User: Which surface of the target does the binder cover?

Reply: The target is a winged helix-turn-helix domain-containing protein from Candidatus Borkfalkia. The binder covers a mostly helical surface, rich in nonpolar side chains, with a few charged ones alongside. All structures and binding effects here are computed predictions, and none is measured.

User: The target sequence is: MNECMEAKREIAEKFMPCAKAIAALGNEARMRIVLALLHAPERGLRVGAVAERVHMSRSSATHHLAILKEAGLVSVLKEGTKNFYYMDADPELWGRLAALFSEISETVLRADEEGYPFGTCAAAEKEQKV

The starting binder, a 78-residue minibinder, is: SEEEDEEDIKEIVELLIELLDLAEKIAEKNPKSELLYEIAKAIIIASIIRIITVPRGGGGLEEIKEEAKRLVEFFKSL

A model of the two together, with the target as the first chain:
């Protein structure tokens, strides 16, 4: 029981620093924008190119790119009057995201091997006391 | 190689877009499939993280691609 509860606590603690990035990625339109940027020239895409690839208006693309930028997922390279948006590969942010998802996966796998449904720590222990 | 990695990323991106489209259509047809749509979105987030963080040249991108193919097949069968 204590290991199960501790694992859930550790996941919650790793989640908090990632919450803004996950919220930004948890939107269908922004997922499509990020996917377009993953398959983009290294310098990135201008708003018009993003809008075209994702099939949205330029104003909508601008709005979503601002949210992604505020979350630290996207950055802007300015060349004169041109703004190129690209995936910010900041290893600290993406490393935290990767660590969170890895911890969730490991915890679920360990719980399955030990016979505890994830999220039911107390219920599983009750049945074993018979 | 770098050229193989770029092609793998392109293929993965195309598969993930297809998965998102499939999940959206399923959720529109059957409101009880809303959970599947949320699960598909979570998987896409995880895949984006993996594309960015896996080492190049180690087979990590190919593994992501094969997983994406199987997920698309699964959603097509629904």
């Amino acid at each position: 029981m204590n290991e199960c509860m501790e694992a859930k606590r550790e996941i919650a603690e790793k989640f908090m620093p990632c919450a803004k990035a996950i919220a930004a990625l948890g939107n269908e339109a922004r997922m499509r924008i990020v996917l377009a940027l993953l398959h983009a020239p290294e310098r990135g895409l201008r708003v018009g190119a993003v809008a075209e690839r994702v099939h949205m208006s330029r104003s909508s693309a601008t709005h979503h790119l601002a949210i992604l930028k505020e979350a630290g997922l996207v950055s802007v390279l300015k060349e004169g009057t041109k703004n190129f948006y690209y995936m910010d590969a900041d290893p600290e942010l993406w490393g935290r995201l990767a660590a969170l998802f890895s911890e969730i996966s490991e915890t679920v796998l360990r719980a399955d091997e030990e016979g505890y449904p994830f999220g039911t720590c107390a219920a599983a222990e009750k049945e074993q006391k018979v | 190689s770098e050229e193989e990695d770029e092609e793998d990323i392109k293929e993965i991106v195309e598969l993930l877009i297809e998965l998102l489209d499939l999940a959206e259509k399923i959720a529109e047809k059957n409101p009880k499939s809303e959970l599947l749509y949320e699960i598909a979105k979570a998987i896409i987030i995880a895949s984006i993280i993996r594309i960015i963080t896996v080492p190049r040249g180690g087979g990590g991108l190919e593994e992501i691609k094969e997983e994406a193919k199987r997920l698309v097949e699964f959603f097509k069968s629904l």

How do they meet?

Reply: The binder's first helix lies along target E28, R32, L35 and H39, and its second covers a patch that includes target M31, L38, W94 and F101. Every substitution is in the binder, and each mutant is compared with the reference, the best design so far.

User: What does V to A at position 13 do?

Reply: The mutant is inferior by the score. V13, in the first helix, rests against target L35 and H39. Alanine probably leaves a gap there, though the mutant has no reliable predicted placement to confirm it.

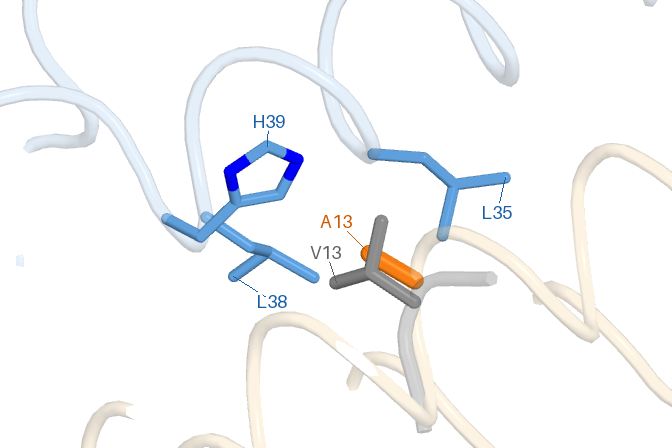
V to A at position 13 near target L35, L38 and H39, with the old side chain gray, the new one orange and target residues blue. Only one of the repeated predictions is pictured each time, with dashes for its possible hydrogen bonds; the text follows the consensus of the predictions, so the two can differ.

User: And I to M at position 17, E to H at 24 and I to E at 51?

Reply: By the score, this combination is inferior. In the reference, I17 touches target L35, E24 pairs with target R32, and I51 touches target L38. A charge beside that leucine may be costly, but the mutant's placement is uncertain and no substitution is isolated.

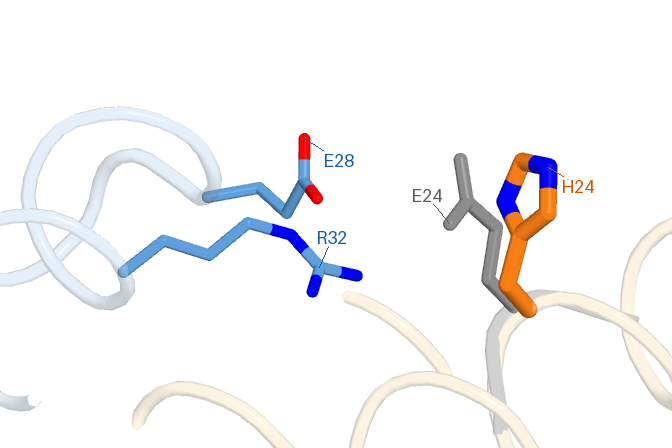
E to H at position 24, laid onto the reference pose, near target E28 and R32.

User: What about I to V at position 44?

Reply: It scores as inferior. I44, in the second helix, leans on target M31. Valine is one carbon smaller and may fill that space less well, but the modelled arrangement is too doubtful to tell.

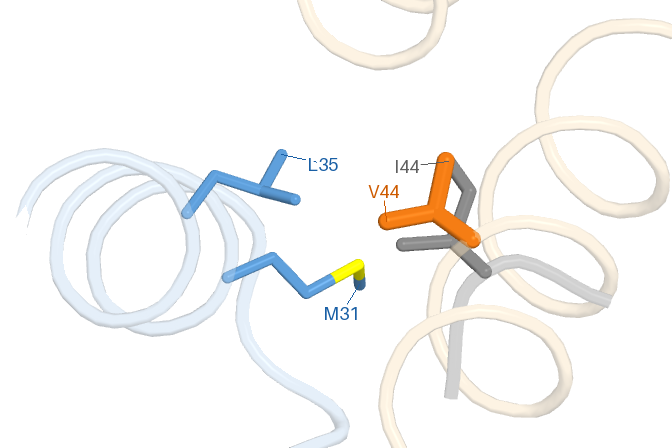
I to V at position 44, with target M31 and L35.

User: Suppose I to L at position 44 comes with I to M at 49?

Reply: The pair is inferior by the score, with no dependable pose. I44 meets target M31, while I49 nestles among target W94, L97, A98 and F101. Both replacements are nonpolar, which suggests that shape matters at one or both sites.

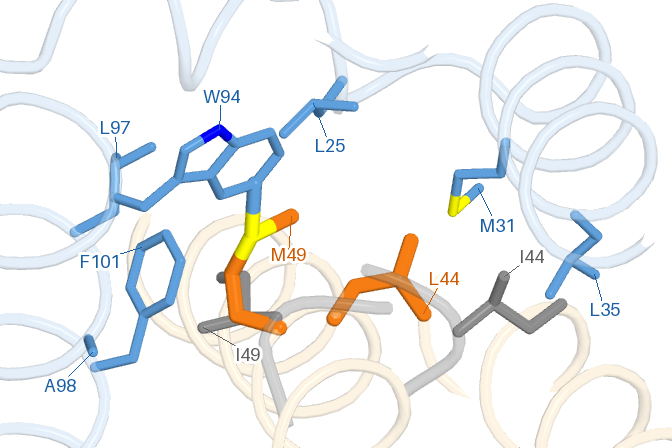
I to L at position 44 and I to M at 49, with target M31, W94 and F101.

User: How about I to H at position 9, D to Y at 21 and E to K at 24?

Reply: The score rates this mutant inferior. I9 only grazes target L38, but D21 and E24 both form salt bridges with target R32. Losing both acids is a plausible cause, although the new contacts cannot be modelled with confidence.

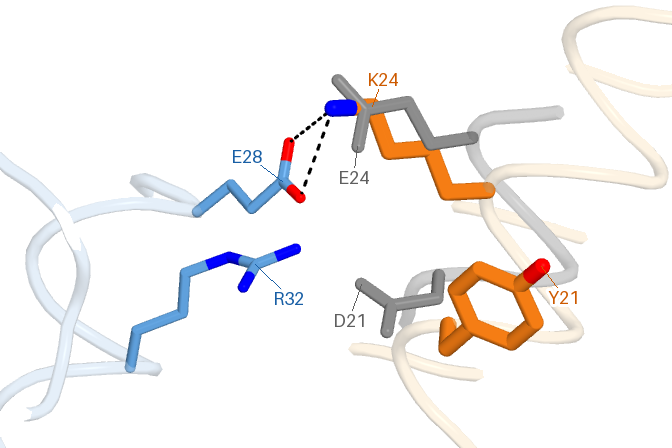
D to Y at position 21 and E to K at 24, near target E28 and R32.

User: What happens with I to M at position 45 and S to A at 47?

Reply: This mutant is superior by the score and becomes the reference. M45 keeps the isoleucine's contacts with target L25, M31 and F101 and also reaches target I22. Position 47 has no lasting target contact either way, but alanine favors helices, so either substitution could contribute.

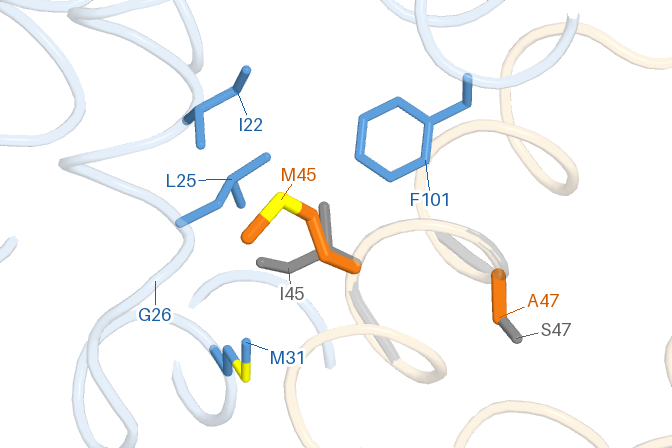
I to M at position 45 and S to A at 47, with target I22, L25, M31 and F101.

User: And L to E at position 20 with A to S at 42?

Reply: The result is far inferior by the score, and its pose is unreliable. L20 lies against target E28 and R32, whereas A42 makes no consistent target contact. Glutamate may lose that packing and repel E28, though serine could also unsettle the second helix.

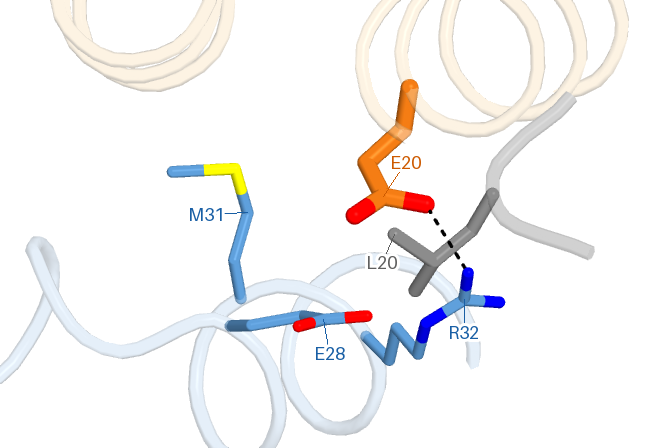
L to E at position 20, with target E28, M31 and R32.

User: What does Y to K at position 37 give?

Reply: An inferior mutant by the score. Y37 only brushes target E28, while K37 forms a salt bridge with it. Binder K41 also gains contact with E28 and a hydrogen bond to the backbone of target G26. These gains do not explain the outcome.

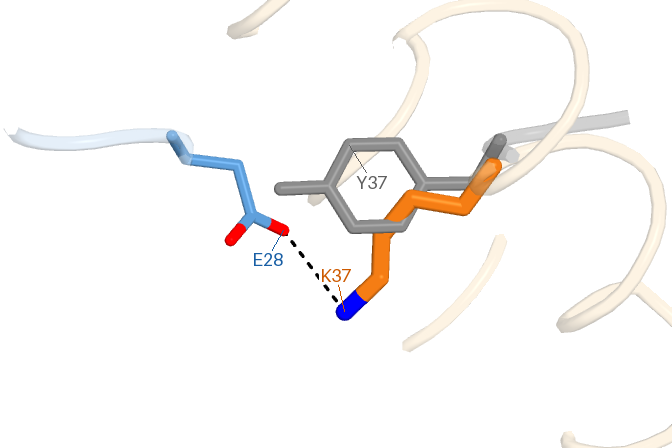
Y to K at position 37, with target E28.

User: And T to W at position 53?

Reply: By the score it is far inferior. T53 sits against target W94 and A98, where a bulky indole ring probably lacks room. No trustworthy pose emerges for the mutant.

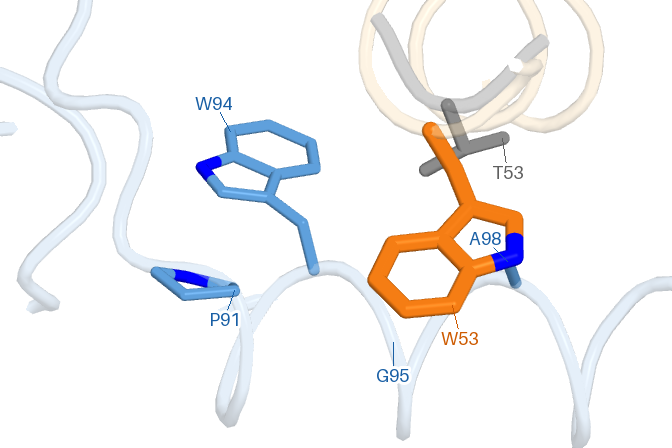
T to W at position 53, with target P91, W94, G95 and A98.

User: What about M to I at position 45 with A to E at 46?

Reply: The two designs are about level by the score, so the reference stays. I45 holds target L25 and M31 but loses I22 and F101, while position 46 touches target F101 before and after. The substitutions may offset each other, or both may matter little.

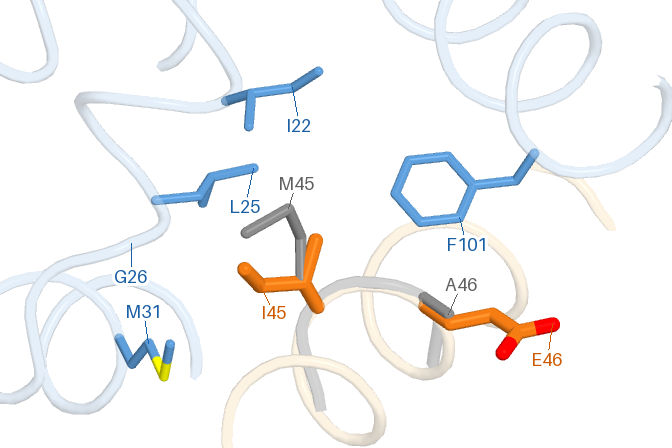
M to I at position 45 and A to E at 46, with target I22, L25, M31 and F101.

User: How does I to M at position 52 fare?

Reply: It is superior by the score and is carried forward. I52 contacts target L38 and W94; M52 keeps W94 and extends to target M87 and A89. The longer, flexible side chain seems to suit this nonpolar strand and loop.

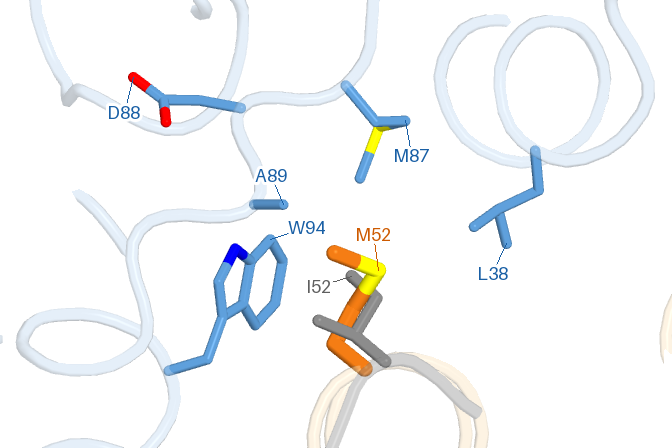
I to M at position 52, with target L38, M87, A89 and W94.

User: And D to E at position 21?

Reply: That mutant is inferior by the score. Either acid forms a salt bridge with target R32, and binder Y37 gains a hydrogen bond to target E28. The contacts leave the decline unexplained, though the shorter aspartate may hold the bridge more comfortably.

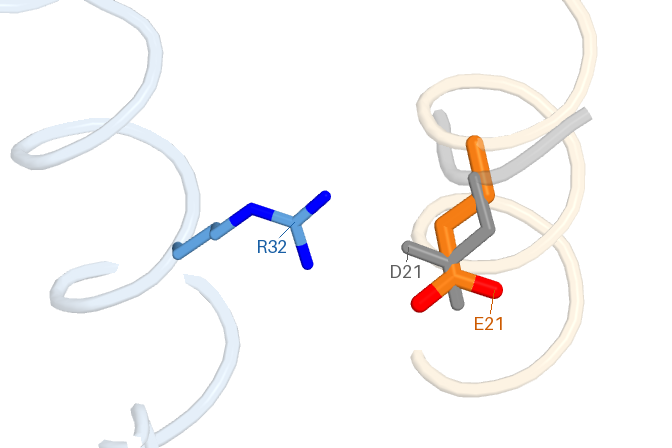
D to E at position 21, with target R32.

User: What about K to R at position 10?

Reply: The score is essentially unchanged, and K10 stays. Both long, positive side chains rest against target H39, so they appear interchangeable here.

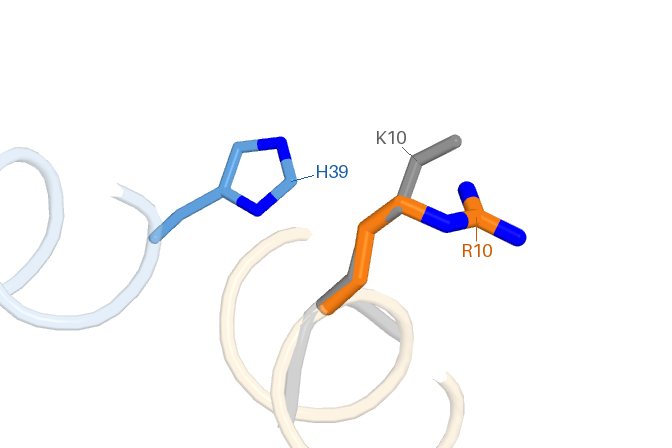
K to R at position 10, with target H39.

User: And E to R at position 24?

Reply: The score ranks it superior, making it the reference. E24 bridges to target R32 but sits close to the like charge of target E28. R24 pairs with E28 instead, and binder Y37 gains packing and a hydrogen bond there. Turning repulsion into attraction probably helps. The earlier H24 and K24 came with other substitutions, so they do not test this cleanly.

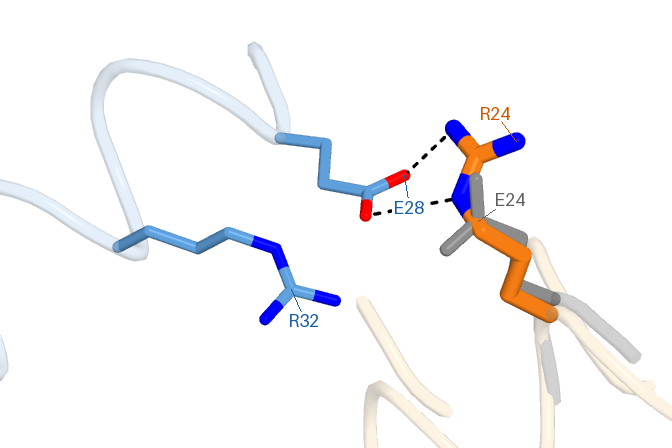
E to R at position 24, with target E28 and R32.

User: What comes of A to E at position 46, G to S at 59 and E to K at 62?

Reply: Together they are superior by the score, and all are kept. A46 has no persistent target contact in this reference, whereas E46 lies against target F101, presumably through its carbon stem. Positions 59 and 62, in the third helix, have no regular target contact before or after. The gain cannot be assigned to any one substitution.

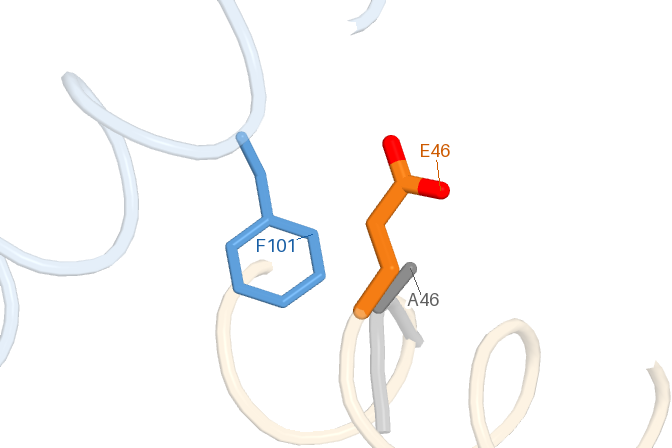
A to E at position 46, with target F101.

User: How about L to Y at position 20, I to Y at 44 and I to L at 49?

Reply: This mutant comes out far inferior by the score and cannot be placed with confidence. L20 fits against target E28 and R32, I44 against target M31, and I49 into the patch around target W94 and F101. The aromatic rings may crowd the interface, and leucine's different branching may add to the mismatch.

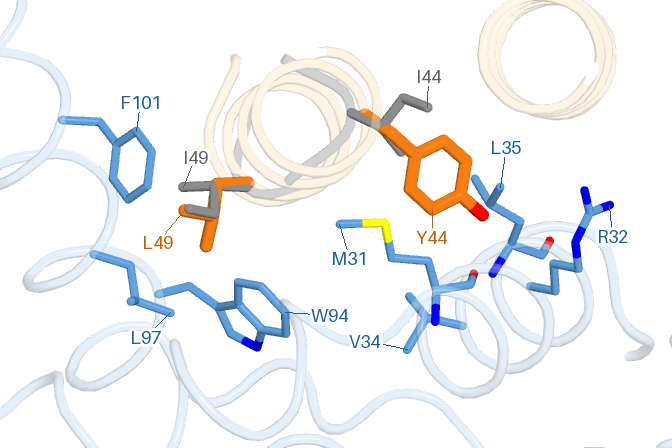
I to Y at position 44 and I to L at 49, laid onto the reference pose, with target M31, W94 and F101.

User: And K to I at position 10 with M to R at 52?

Reply: The score puts it far below the reference, a strongly inferior result. I10 still touches target H39. In this reference M52 contacts target L38, M87, A89 and W94; R52 loses L38 and A89 but hydrogen-bonds to the backbone of target D88. A charge in this nonpolar site is the likelier cause, though it is not isolated.

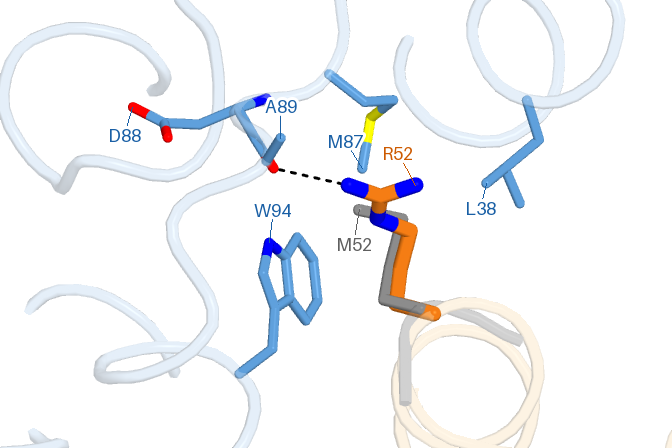
M to R at position 52, with target L38, M87, D88, A89 and W94.

User: What does K to E at position 25 do?

Reply: It roughly ties by the score, and the reference is retained. Neither side chain engages the target consistently, which fits the indifference to charge.

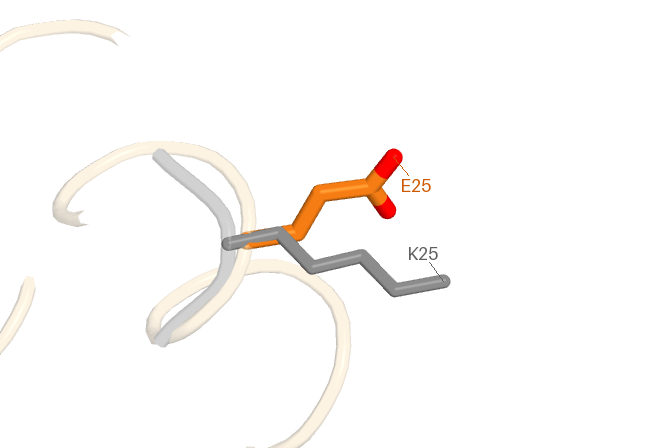
K to E at position 25, with no target residue close enough to be drawn.

User: Which design is best overall?

Reply: The best is the current reference: SEEEDEEDIKEIVELLIELLDLARKIAEKNPKSELLYEIAKAIIMEAIIRIMTVPRGGSGLKEIKEEAKRLVEFFKSL

It carries R24, M45, E46, A47, M52, S59 and K62. It is far superior to the start by the score, and its predicted interface is confident.

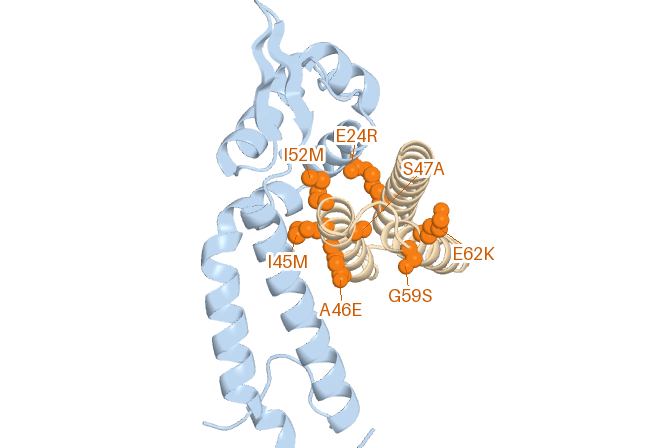
The final complex, with the target pale blue, the binder pale orange and side chains that differ from the start as orange spheres.

User: What does this target want from a binder?

Reply: The predictions favor a closely fitted nonpolar core. On the binder's first helix, V13, L16 and I17 cover target L35, and L20 lies across target E28 and R32. On the second, I44 meets target M31, while I48 and I49 flank target W94. Methionine is favored at 52, reaching target M87 and A89, and appears to suit 45, reaching target I22.

Among the polar contacts, they favor aspartate at 21 for target R32, and arginine at 24 with tyrosine at 37 for target E28. Binder position 10 accepts lysine or arginine, and 25 either charge.

They disfavor shrinking binder V13 or I44, lengthening D21, and placing lysine at 37 or tryptophan at 53. Charges at 20, 51 or 52 and reshaping I49 also look risky, though that evidence comes only from combined substitutions.